# Interface changes in a minibinder against lactoylglutathione lyase

The target was lactoylglutathione lyase from Bacillota.

Target sequence: MITGIHHVSMKCTAEEFPRVHAFYSELLGLPAEHEWNGGVMYRCGNCLIEIFNDQPGIREKGAVRHFAFCCDTVDETVKKLEEAGYECFVAPKEIILDSKPEVRARIAFVKGPVGEEIELFDEH

Starting binder sequence: GKNKYNKKAAEAFDIAAKIKYGKKVKPKDIKEAAEILKEYASPFVLKALAGIDPAKFKEELKELKKVVAKRAKSDDEEIREAAKELLKKLQ

Here is the predicted structure of the unmutated complex.
């Protein structure tokens, strides 16, 4: 029985890893819970962000468009990331998703250190 | 939204992360950090530079110390405090 998402996995080069590590561990404040030679998993609630640092991976957009963090400080987080040079390409805004049940949220989108698209999602 | 990319902030974050978490810090990285700090400073960049071994990069640190000393007089309290702490470590 599937009981949840364990992790999201991404790749970067060894040269890129310092900025990827600083982004997830310091700017986003996600503890590096599991570290090994060639990778790390950062804790985010019930999920982990996994980084392998051995190759660039695929950087073109595919069927997976983005991933979203639960974030109760969307505007503050965007400001912090922009001050560190990360692009916010959808500014903080209120949304209503016409779903059943309805979803209301404050959201934003930023680009991460290797071009990954990240949504910040404050569900009301 | 339009592209909000701040190239100087991105360069500053990248070099600071390389110095703090990189496998090997090279003399050119210290020189690059000094040039960036002439134009752009942040508390993160200044705190990351505290990991530099002053004995290992003596020549490269001459210019960096000058730039950091200027930042230690910043009107921004957080930048000023981070720069003062860095100067202590670079002595």
């Amino acid at each position: 029985m599937i009981t949840g998402i364990h992790h999201v996995s991404m790749k970067c080069t060894a040269e890129e890893f310092p900025r990827v590590h600083a982004f997830y561990s310091e700017l986003l404040g996600l503890p590096a819970e599991h570290e090994w030679n060639g990778g790390v998993m950062y804790r985010c609630g019930n999920c982990l962000i996994e980084i392998f640092n051995d190759q660039p991976g695929i950087r073109e957009k595919g069927a997976v468009r983005h991933f979203a963090f639960c974030c109760d400080t969307v505007d503050e987080t965007v400001k912090k990331l922009e001050e560190a040079g990360y692009e916010c390409f959808v500014a903080p805004k209120e949304i209503i998703l016409d779903s059943k049940p309805e979803v209301r949220a404050r959201i934003a989108f930023v680009k991460g250190p290797v071009g990954e698209e990240i949504e910040l999602f404050d569900e009301h | 939204g339009k592209n909000k990319y701040n190239k100087k902030a991105a360069e500053a974050f990248d070099i600071a992360a390389k110095i703090k978490y990189g496998k090997k810090v090279k003399p050119k990285d210290i020189k690059e950090a000094a040039e960036i700090l002439k134009e752009y400073a942040s508390p993160f960049v200044l705190k990351a530079l505290a990991g530099i071994d002053p004995a290992k990069f003596k020549e490269e640190l001459k210019e960096l110390k000058k730039v950091v000393a200027k930042r230690a007089k910043s009107d921004d309290e957080e930048i000023r405090e981070a720069a003062k702490e860095l100067l202590k470590k670079l002595q």

All structures and binding outcomes described here were computed, and none was measured in an experiment.

## 1. A9K+F13N

When A9K+F13N was applied to the starting design, predicted binding weakened. Binder F13, in helix 1, had rested against target R19, A22, L27, A84 and Y86. Asparagine kept only the packing on A84 and formed a hydrogen bond with Y86, while binder position 9 merely grazed target E82 to G85 as either alanine or lysine. Binder A10 and Y40 also lost contacts, and binder F44 moved from target E26 to L27 and A84.

Removing an aromatic ring from a largely nonpolar patch was the likelier cause, although the two changes were not separated. The starting design remained the running best.

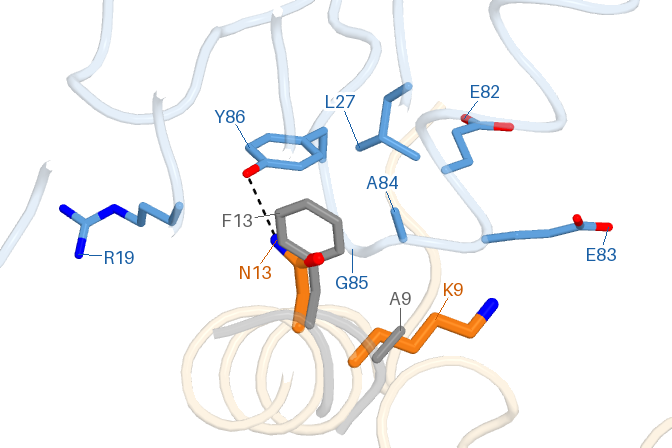
A9K+F13N near target R19, L27, E82 to G85 and Y86, with old side chains in gray, new ones in orange and target residues in blue. The close-ups each come from a single predicted structure, whose polar contacts are dashed; a bond that most other predictions lack is treated as absent in the text.

## 2. D14E+K18F

In the model, D14E+K18F appeared to boost binding. Both positions lay in binder helix 1. E14 preserved the salt bridge that D14 had made with target R19, and F18, like the lysine before it, only brushed target P18. Binder F44 shifted from target E26 to L27 and A84, and binder Y40 lost its hydrogen bond to the backbone of target E83.

Those same shifts had accompanied a decline in variant 1, so the contacts offered no clear explanation. The longer glutamate may have reached R19 more comfortably, or phenylalanine may have suited the nearby proline, but neither could be credited alone. Both changes were carried forward in the new running best.

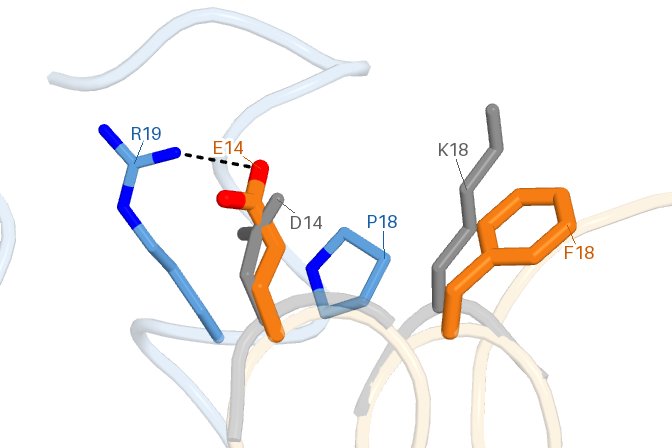
D14E+K18F beside target P18 and R19.

## 3. F44Y

For F44Y, the computed call was no real difference. In binder helix 3, tyrosine lay against target L27 and A84 just as phenylalanine had. The added hydroxyl made no new hydrogen bond with the target, which was consistent with a neutral exchange of similar rings. The running best kept F44.

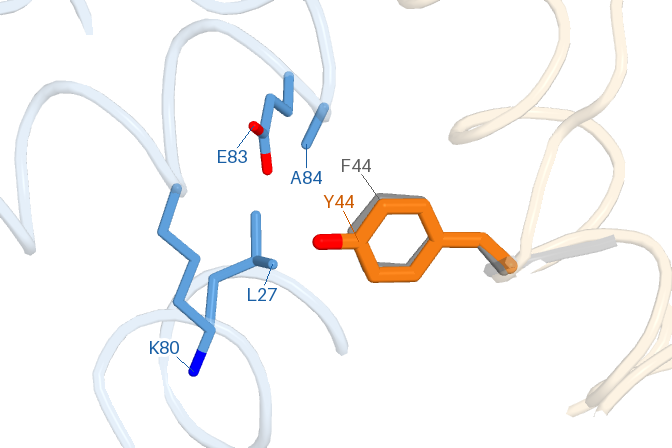
F44Y with target L27, K80, E83 and A84.

## 4. K2M

Introducing K2M gave no appreciable shift in predicted binding. Position 2 lay in the binder's N-terminal loop, where neither lysine nor methionine made lasting contact with the target. Trading a charge for a nonpolar chain probably had little to act on there, and the change was not kept.

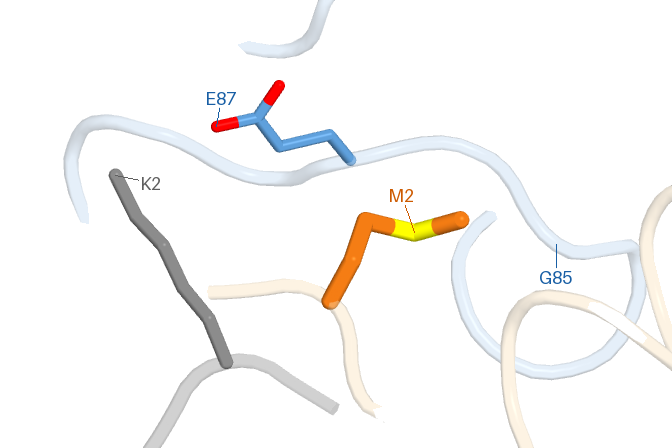
K2M near target G85 and E87, with the old binder laid onto the new pose.

## 5. Y21M

The effect of Y21M on modelled target engagement was a large reduction. Binder Y21, in helix 1, had packed against target P18, H21, A22 and E26 and had hydrogen-bonded to E26. With methionine, the complex could not be placed reliably, so no new contacts could be assigned.

Methionine offers neither a flat ring nor a hydroxyl, and the result suggested that one or both helped to anchor the binder on this target helix. Y21 was retained.

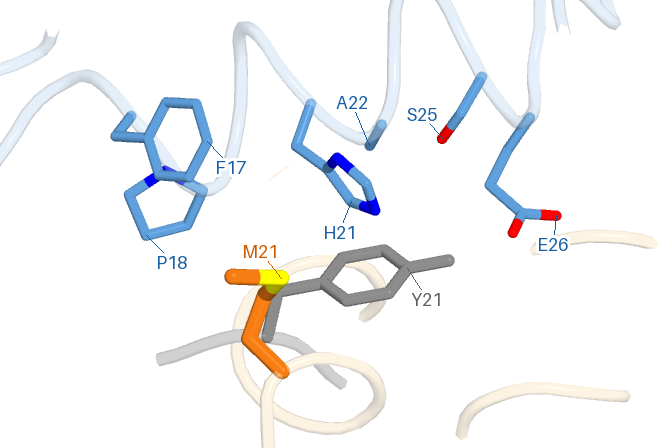
Y21M with target F17, P18, H21, A22, S25 and E26.

## 6. A10Q

The predicted binding verdict for A10Q was an improvement. Alanine at this position in binder helix 1 had touched only G85, in a target loop, whereas glutamine lay across both G85 and Y86. Nearby, binder F13 gained packing against target F23, and binder E14 formed a hydrogen bond with target Y86.

Glycine has no side chain and leaves room for a partner to lie close to the backbone. The longer glutamine probably used that room and helped settle the neighbouring binder residues. This variant became the running best.

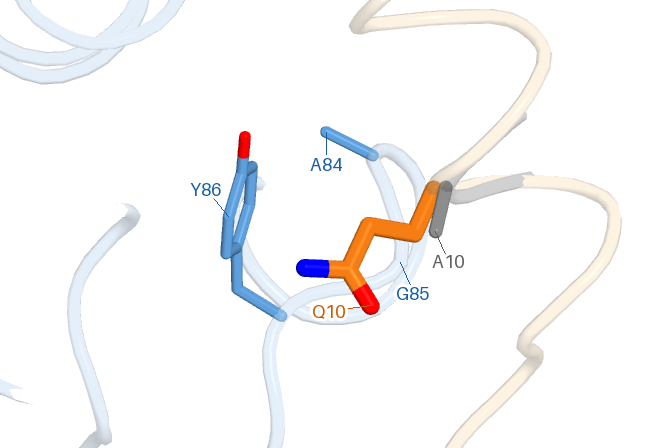
A10Q against target A84, G85 and Y86.

## 7. Y21R

When Y21R was applied, the predicted interaction weakened sharply. The tyrosine's contacts with target P18, H21, A22 and E26 gave way to a model with no dependable binding arrangement.

Arginine could in principle have paired with target E26, but that possibility did not rescue the variant. Together with Y21M, the result suggested that a long, flexible chain, charged or not, was a poor substitute for the rigid ring. The running best was unchanged.

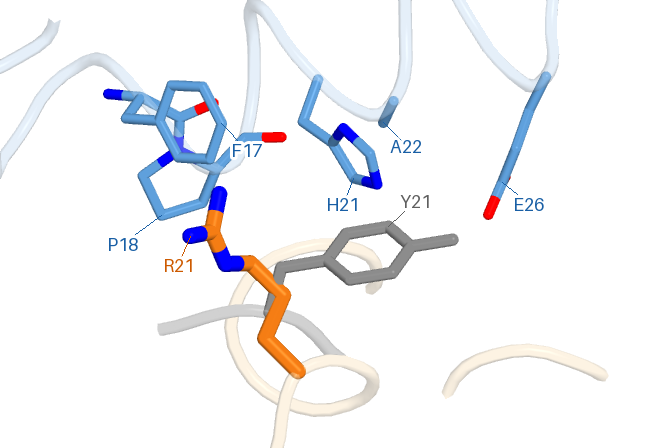
Y21R near target F17, P18, H21, A22 and E26, with the variant laid onto the earlier design's pose.

## 8. Q10V

According to the calculations, Q10V severely compromised binding. Valine still touched target G85 but no longer reached Y86, and binder F13 lost its packing against target F23. The gains in packing that had come with glutamine were therefore undone.

Valine is short and branches at its beta carbon, which places bulk close to the backbone and is less favorable in a helix. Either feature could have disturbed the close approach to the target loop. Q10 stayed in the running best.

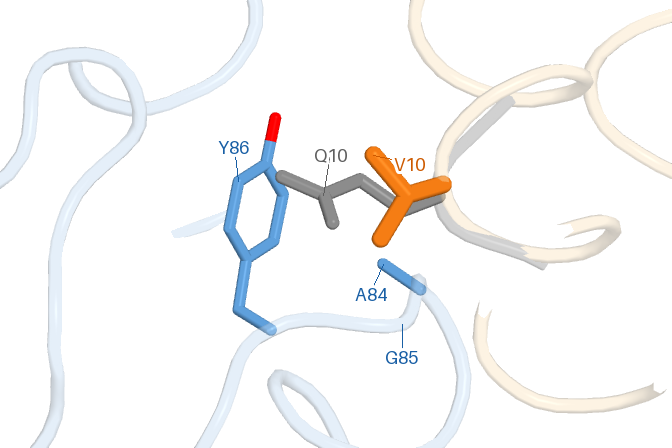
Q10V against target A84, G85 and Y86.

## 9. Q10D

Q10D was called worse for predicted binding. Aspartate gave up the packing on target G85 and Y86 and instead formed a salt bridge with target R19. Binder K20 gained packing on target E26, but binder F13 lost target F23 and binder E14 lost its hydrogen bond to target Y86.

The new ion pair apparently did not repay the lost fit against the loop. Because R19 already had a partner in binder E14, a further acid may have had little to add. The change was discarded.

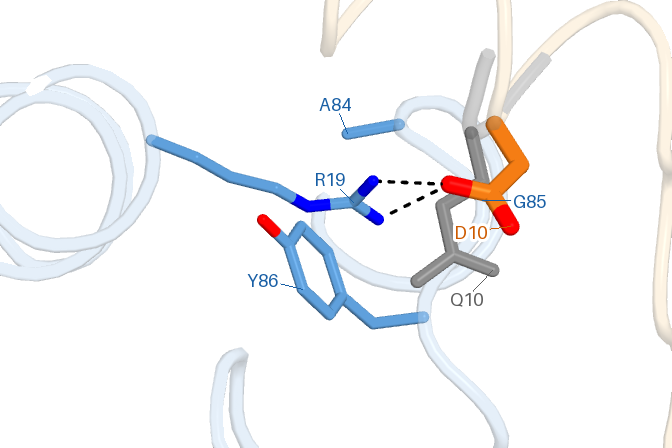
Q10D with target R19, A84, G85 and Y86.

## 10. Q10T

Introducing Q10T brought a steep decline in predicted binding. Threonine hydrogen-bonded to the backbone of target G85 but did not reproduce glutamine's packing on G85 and Y86. The hydrogen bond between binder E14 and target Y86 also disappeared.

Threonine resembles valine in shape, and both fared very poorly despite their different polarity. This pointed to the short, beta-branched shape as the problem. The running best again kept Q10.

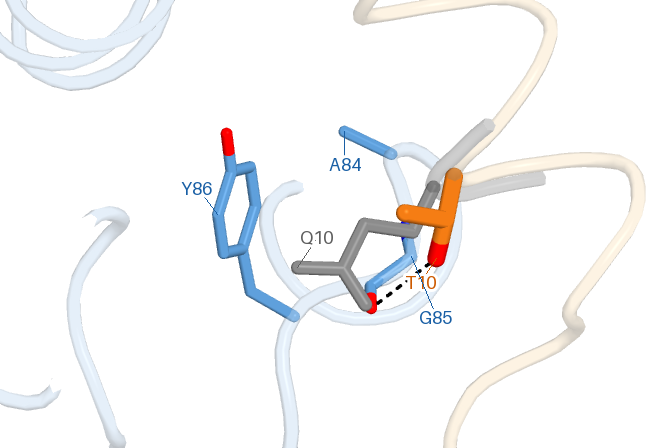
Q10T against target A84, G85 and Y86.

## 11. F13T

With F13T, computed target engagement fell far below that of the running best. Binder F13 had been nestled among target A22, F23, L27, A84 and Y86, whereas threonine made only a hydrogen bond to the backbone of A84. Binder Q10 and E14 both lost their contacts with target Y86 as well.

This single change supported the reading of variant 1: a small polar residue seemed unable to replace a ring that covered nonpolar surface from separate parts of the target chain. The losses at its neighbours suggested that F13 also held them in position, and it was retained.

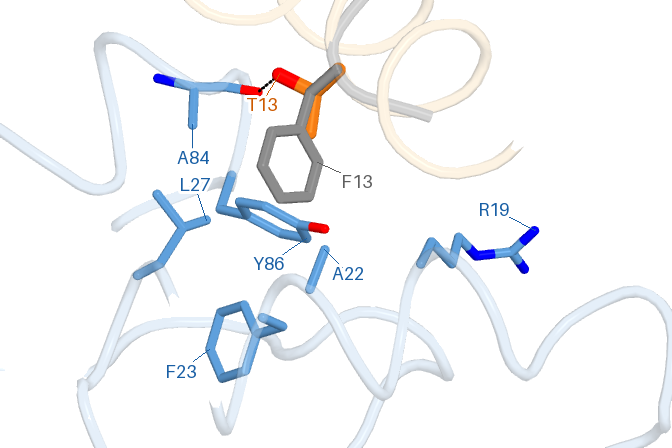
F13T among target R19, A22, F23, L27, A84 and Y86.

## 12. Q10R

For Q10R, the model's verdict was improved binding. Arginine preserved glutamine's packing on target G85 and Y86 and added a hydrogen bond to the backbone of P113, in another target loop.

Its long, unbranched stem could lie along the first loop while its guanidinium group reached a backbone carbonyl beyond. The benefit probably arose because the polar contact was added to the packing, whereas aspartate and threonine had traded one for the other. R10 was carried forward in the new running best.

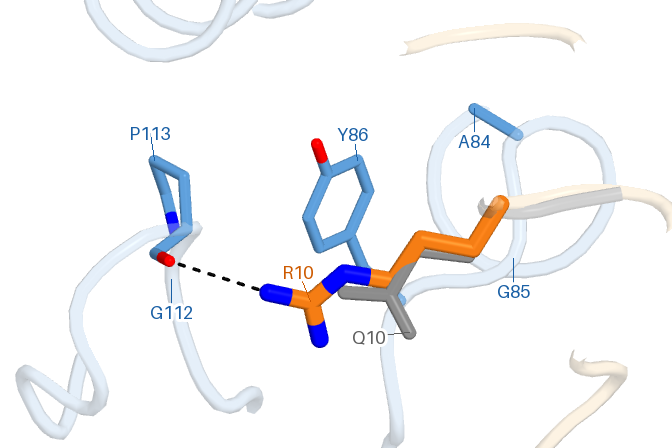
Q10R with target A84, G85, Y86, G112 and P113.

## 13. K4D

When K4D was applied, predicted binding persisted essentially unchanged. K4, in the binder's N-terminal loop, had leaned on target C88, while aspartate made no stable contact. Binder E14 also lost its hydrogen bond to target Y86.

Neither interaction therefore seemed essential, which cautioned against blaming that hydrogen bond alone for the declines in earlier variants. The running best kept K4.

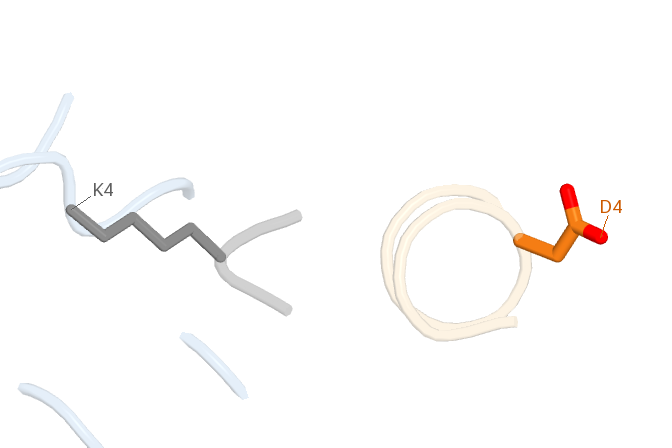
K4D, with the old binder laid onto the new pose and no target residue close enough to be drawn.

## 14. F44L

In the calculations, F44L appeared to be neutral. The smaller leucine lost phenylalanine's packing on target L27 and A84 and found no consistent contact of its own. Taken with F44Y, this suggested that binder position 44 was peripheral, even though it touched some of the same target residues as binder F13. The change was not adopted.

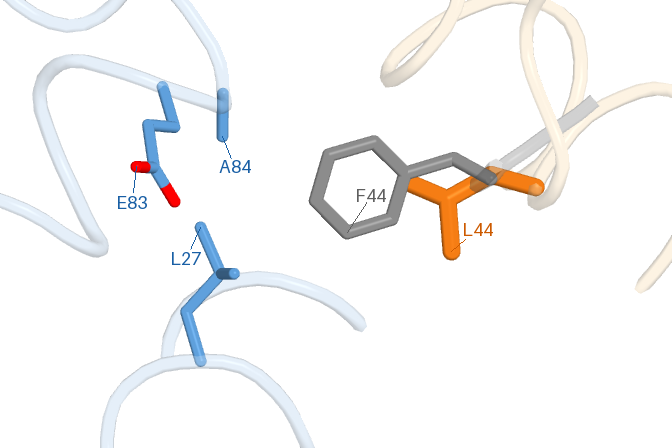
F44L near target L27, E83 and A84.

## 15. K4R

The computed call on K4R was little or no difference. Arginine preserved the positive charge but not the lysine's contact with target C88. Because an acid and a base had now given similar results, charge at this binder loop position seemed to matter little. The running best stood.

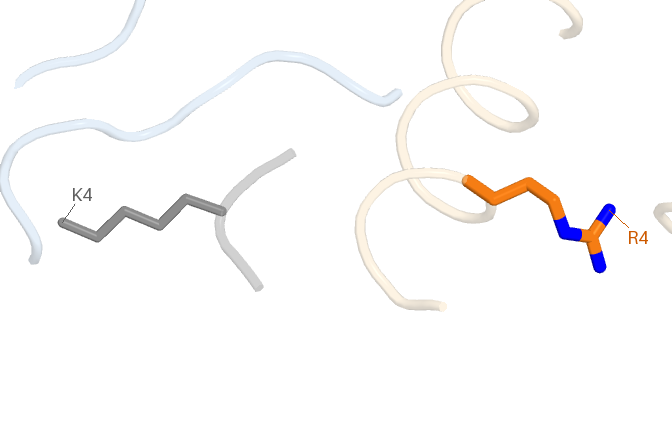
K4R, with the old binder laid onto the new pose and no target residue near enough to be shown.

## 16. N6D+Y21H

Introducing N6D+Y21H led to a decline in modelled binding. Binder loop position 6 only skimmed target G85 before and after the change. Histidine at binder position 21 kept the packing on target P18, H21 and A22 and the hydrogen bond to E26, but no longer packed against E26. Binder F44 moved from target L27 and A84 to E26.

Unlike methionine and arginine, histidine supported a defined pose, consistent with a preference for a ring. Its smaller size may have accounted for the decline, although a contribution from N6D could not be excluded. Neither change was kept.

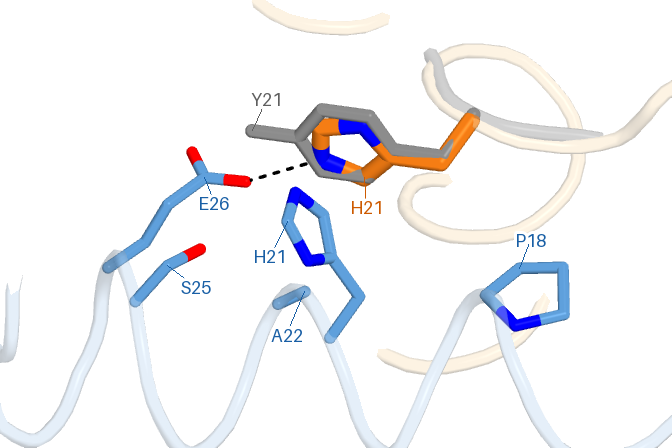
Y21H with target P18, H21, A22, S25 and E26.

## 17. R10N

R10N reduced predicted target engagement relative to the running best. Asparagine touched target G85 and hydrogen-bonded to the backbone of A84, but it lost arginine's packing on Y86 and hydrogen bond to the backbone of P113. As with aspartate and threonine, a short side chain found a nearby polar partner yet apparently lacked the reach to cover the loop. R10 was retained.

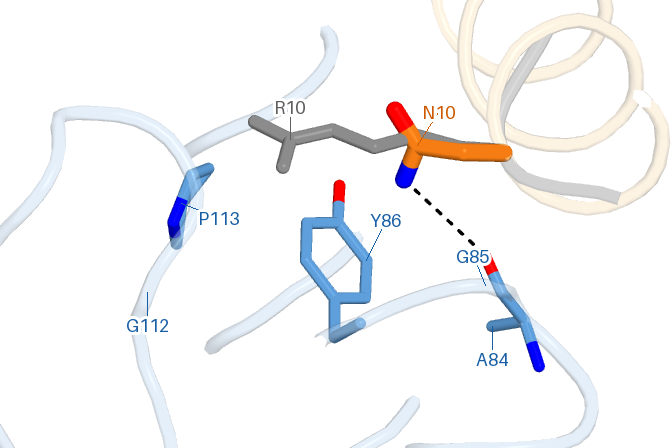
R10N with target A84, G85, Y86, G112 and P113.

## 18. E14P+A17Q

The predicted binding verdict for E14P+A17Q was much worse. Binder E14 had packed against target R19, formed a salt bridge with it and hydrogen-bonded to target Y86, and binder A17 had also rested on R19. The variant yielded no trustworthy pose.

Proline removed the charge and, lacking a backbone amide hydrogen, may have distorted helix 1. Glutamine may also have crowded a space suited to alanine. The two effects could not be separated, and both changes were discarded.

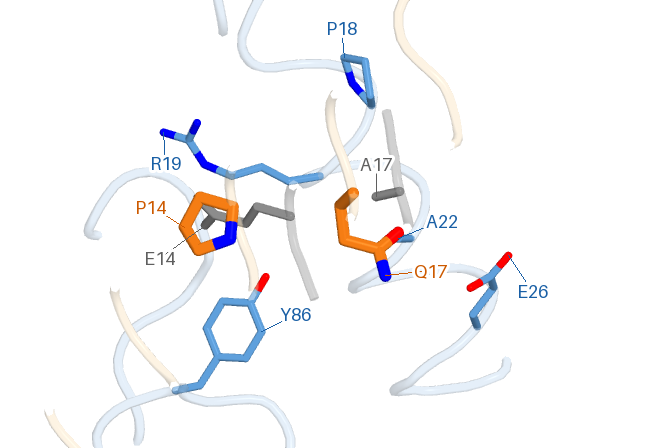
E14P+A17Q near target P18, R19, A22, E26 and Y86.

## The best design and what the target favored

The best design overall was variant 12, which carried A10R+D14E+K18F relative to the start. Its predicted binding was far better than that of the starting design, and its interface was modelled with confidence.

Final binder sequence: GKNKYNKKAREAFEIAAFIKYGKKVKPKDIKEAAEILKEYASPFVLKALAGIDPAKFKEELKELKKVVAKRAKSDDEEIREAAKELLKKLQ

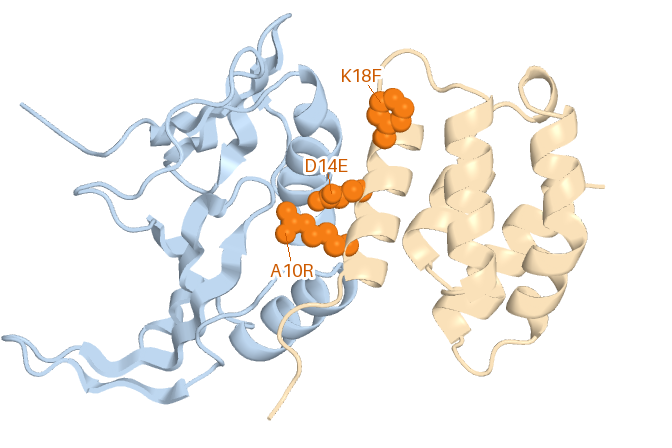
The whole final complex, with the target in pale blue, the binder in pale orange and the side chains that differ from the start as orange spheres.

The predictions favored an interface carried by one face of binder helix 1. At position 13 they favored a large nonpolar ring, phenylalanine, against target A22, F23, L27, A84 and Y86. At position 21 they favored tyrosine, which covered target P18, H21 and A22 and hydrogen-bonded to E26. Position 10 did best with a long, unbranched side chain lying over target G85 and Y86, especially arginine, which also reached the backbone of P113.

Around these, the favored design paired binder E14 with target R19 and binder K20 with target E26, and placed binder A17 on target R19 and binder F18 on target P18, though none of these positions was tested alone. Binder positions 2, 4 and 44 tolerated the changes tried without predicted gain.

The predictions disfavored small polar residues at binder position 13, flexible chains in place of the ring at 21, and short polar or beta-branched residues at 10. Proline at 14 combined with a larger residue at 17 was also strongly disfavored. At positions 10 and 13, a new hydrogen bond or salt bridge did not compensate for lost packing.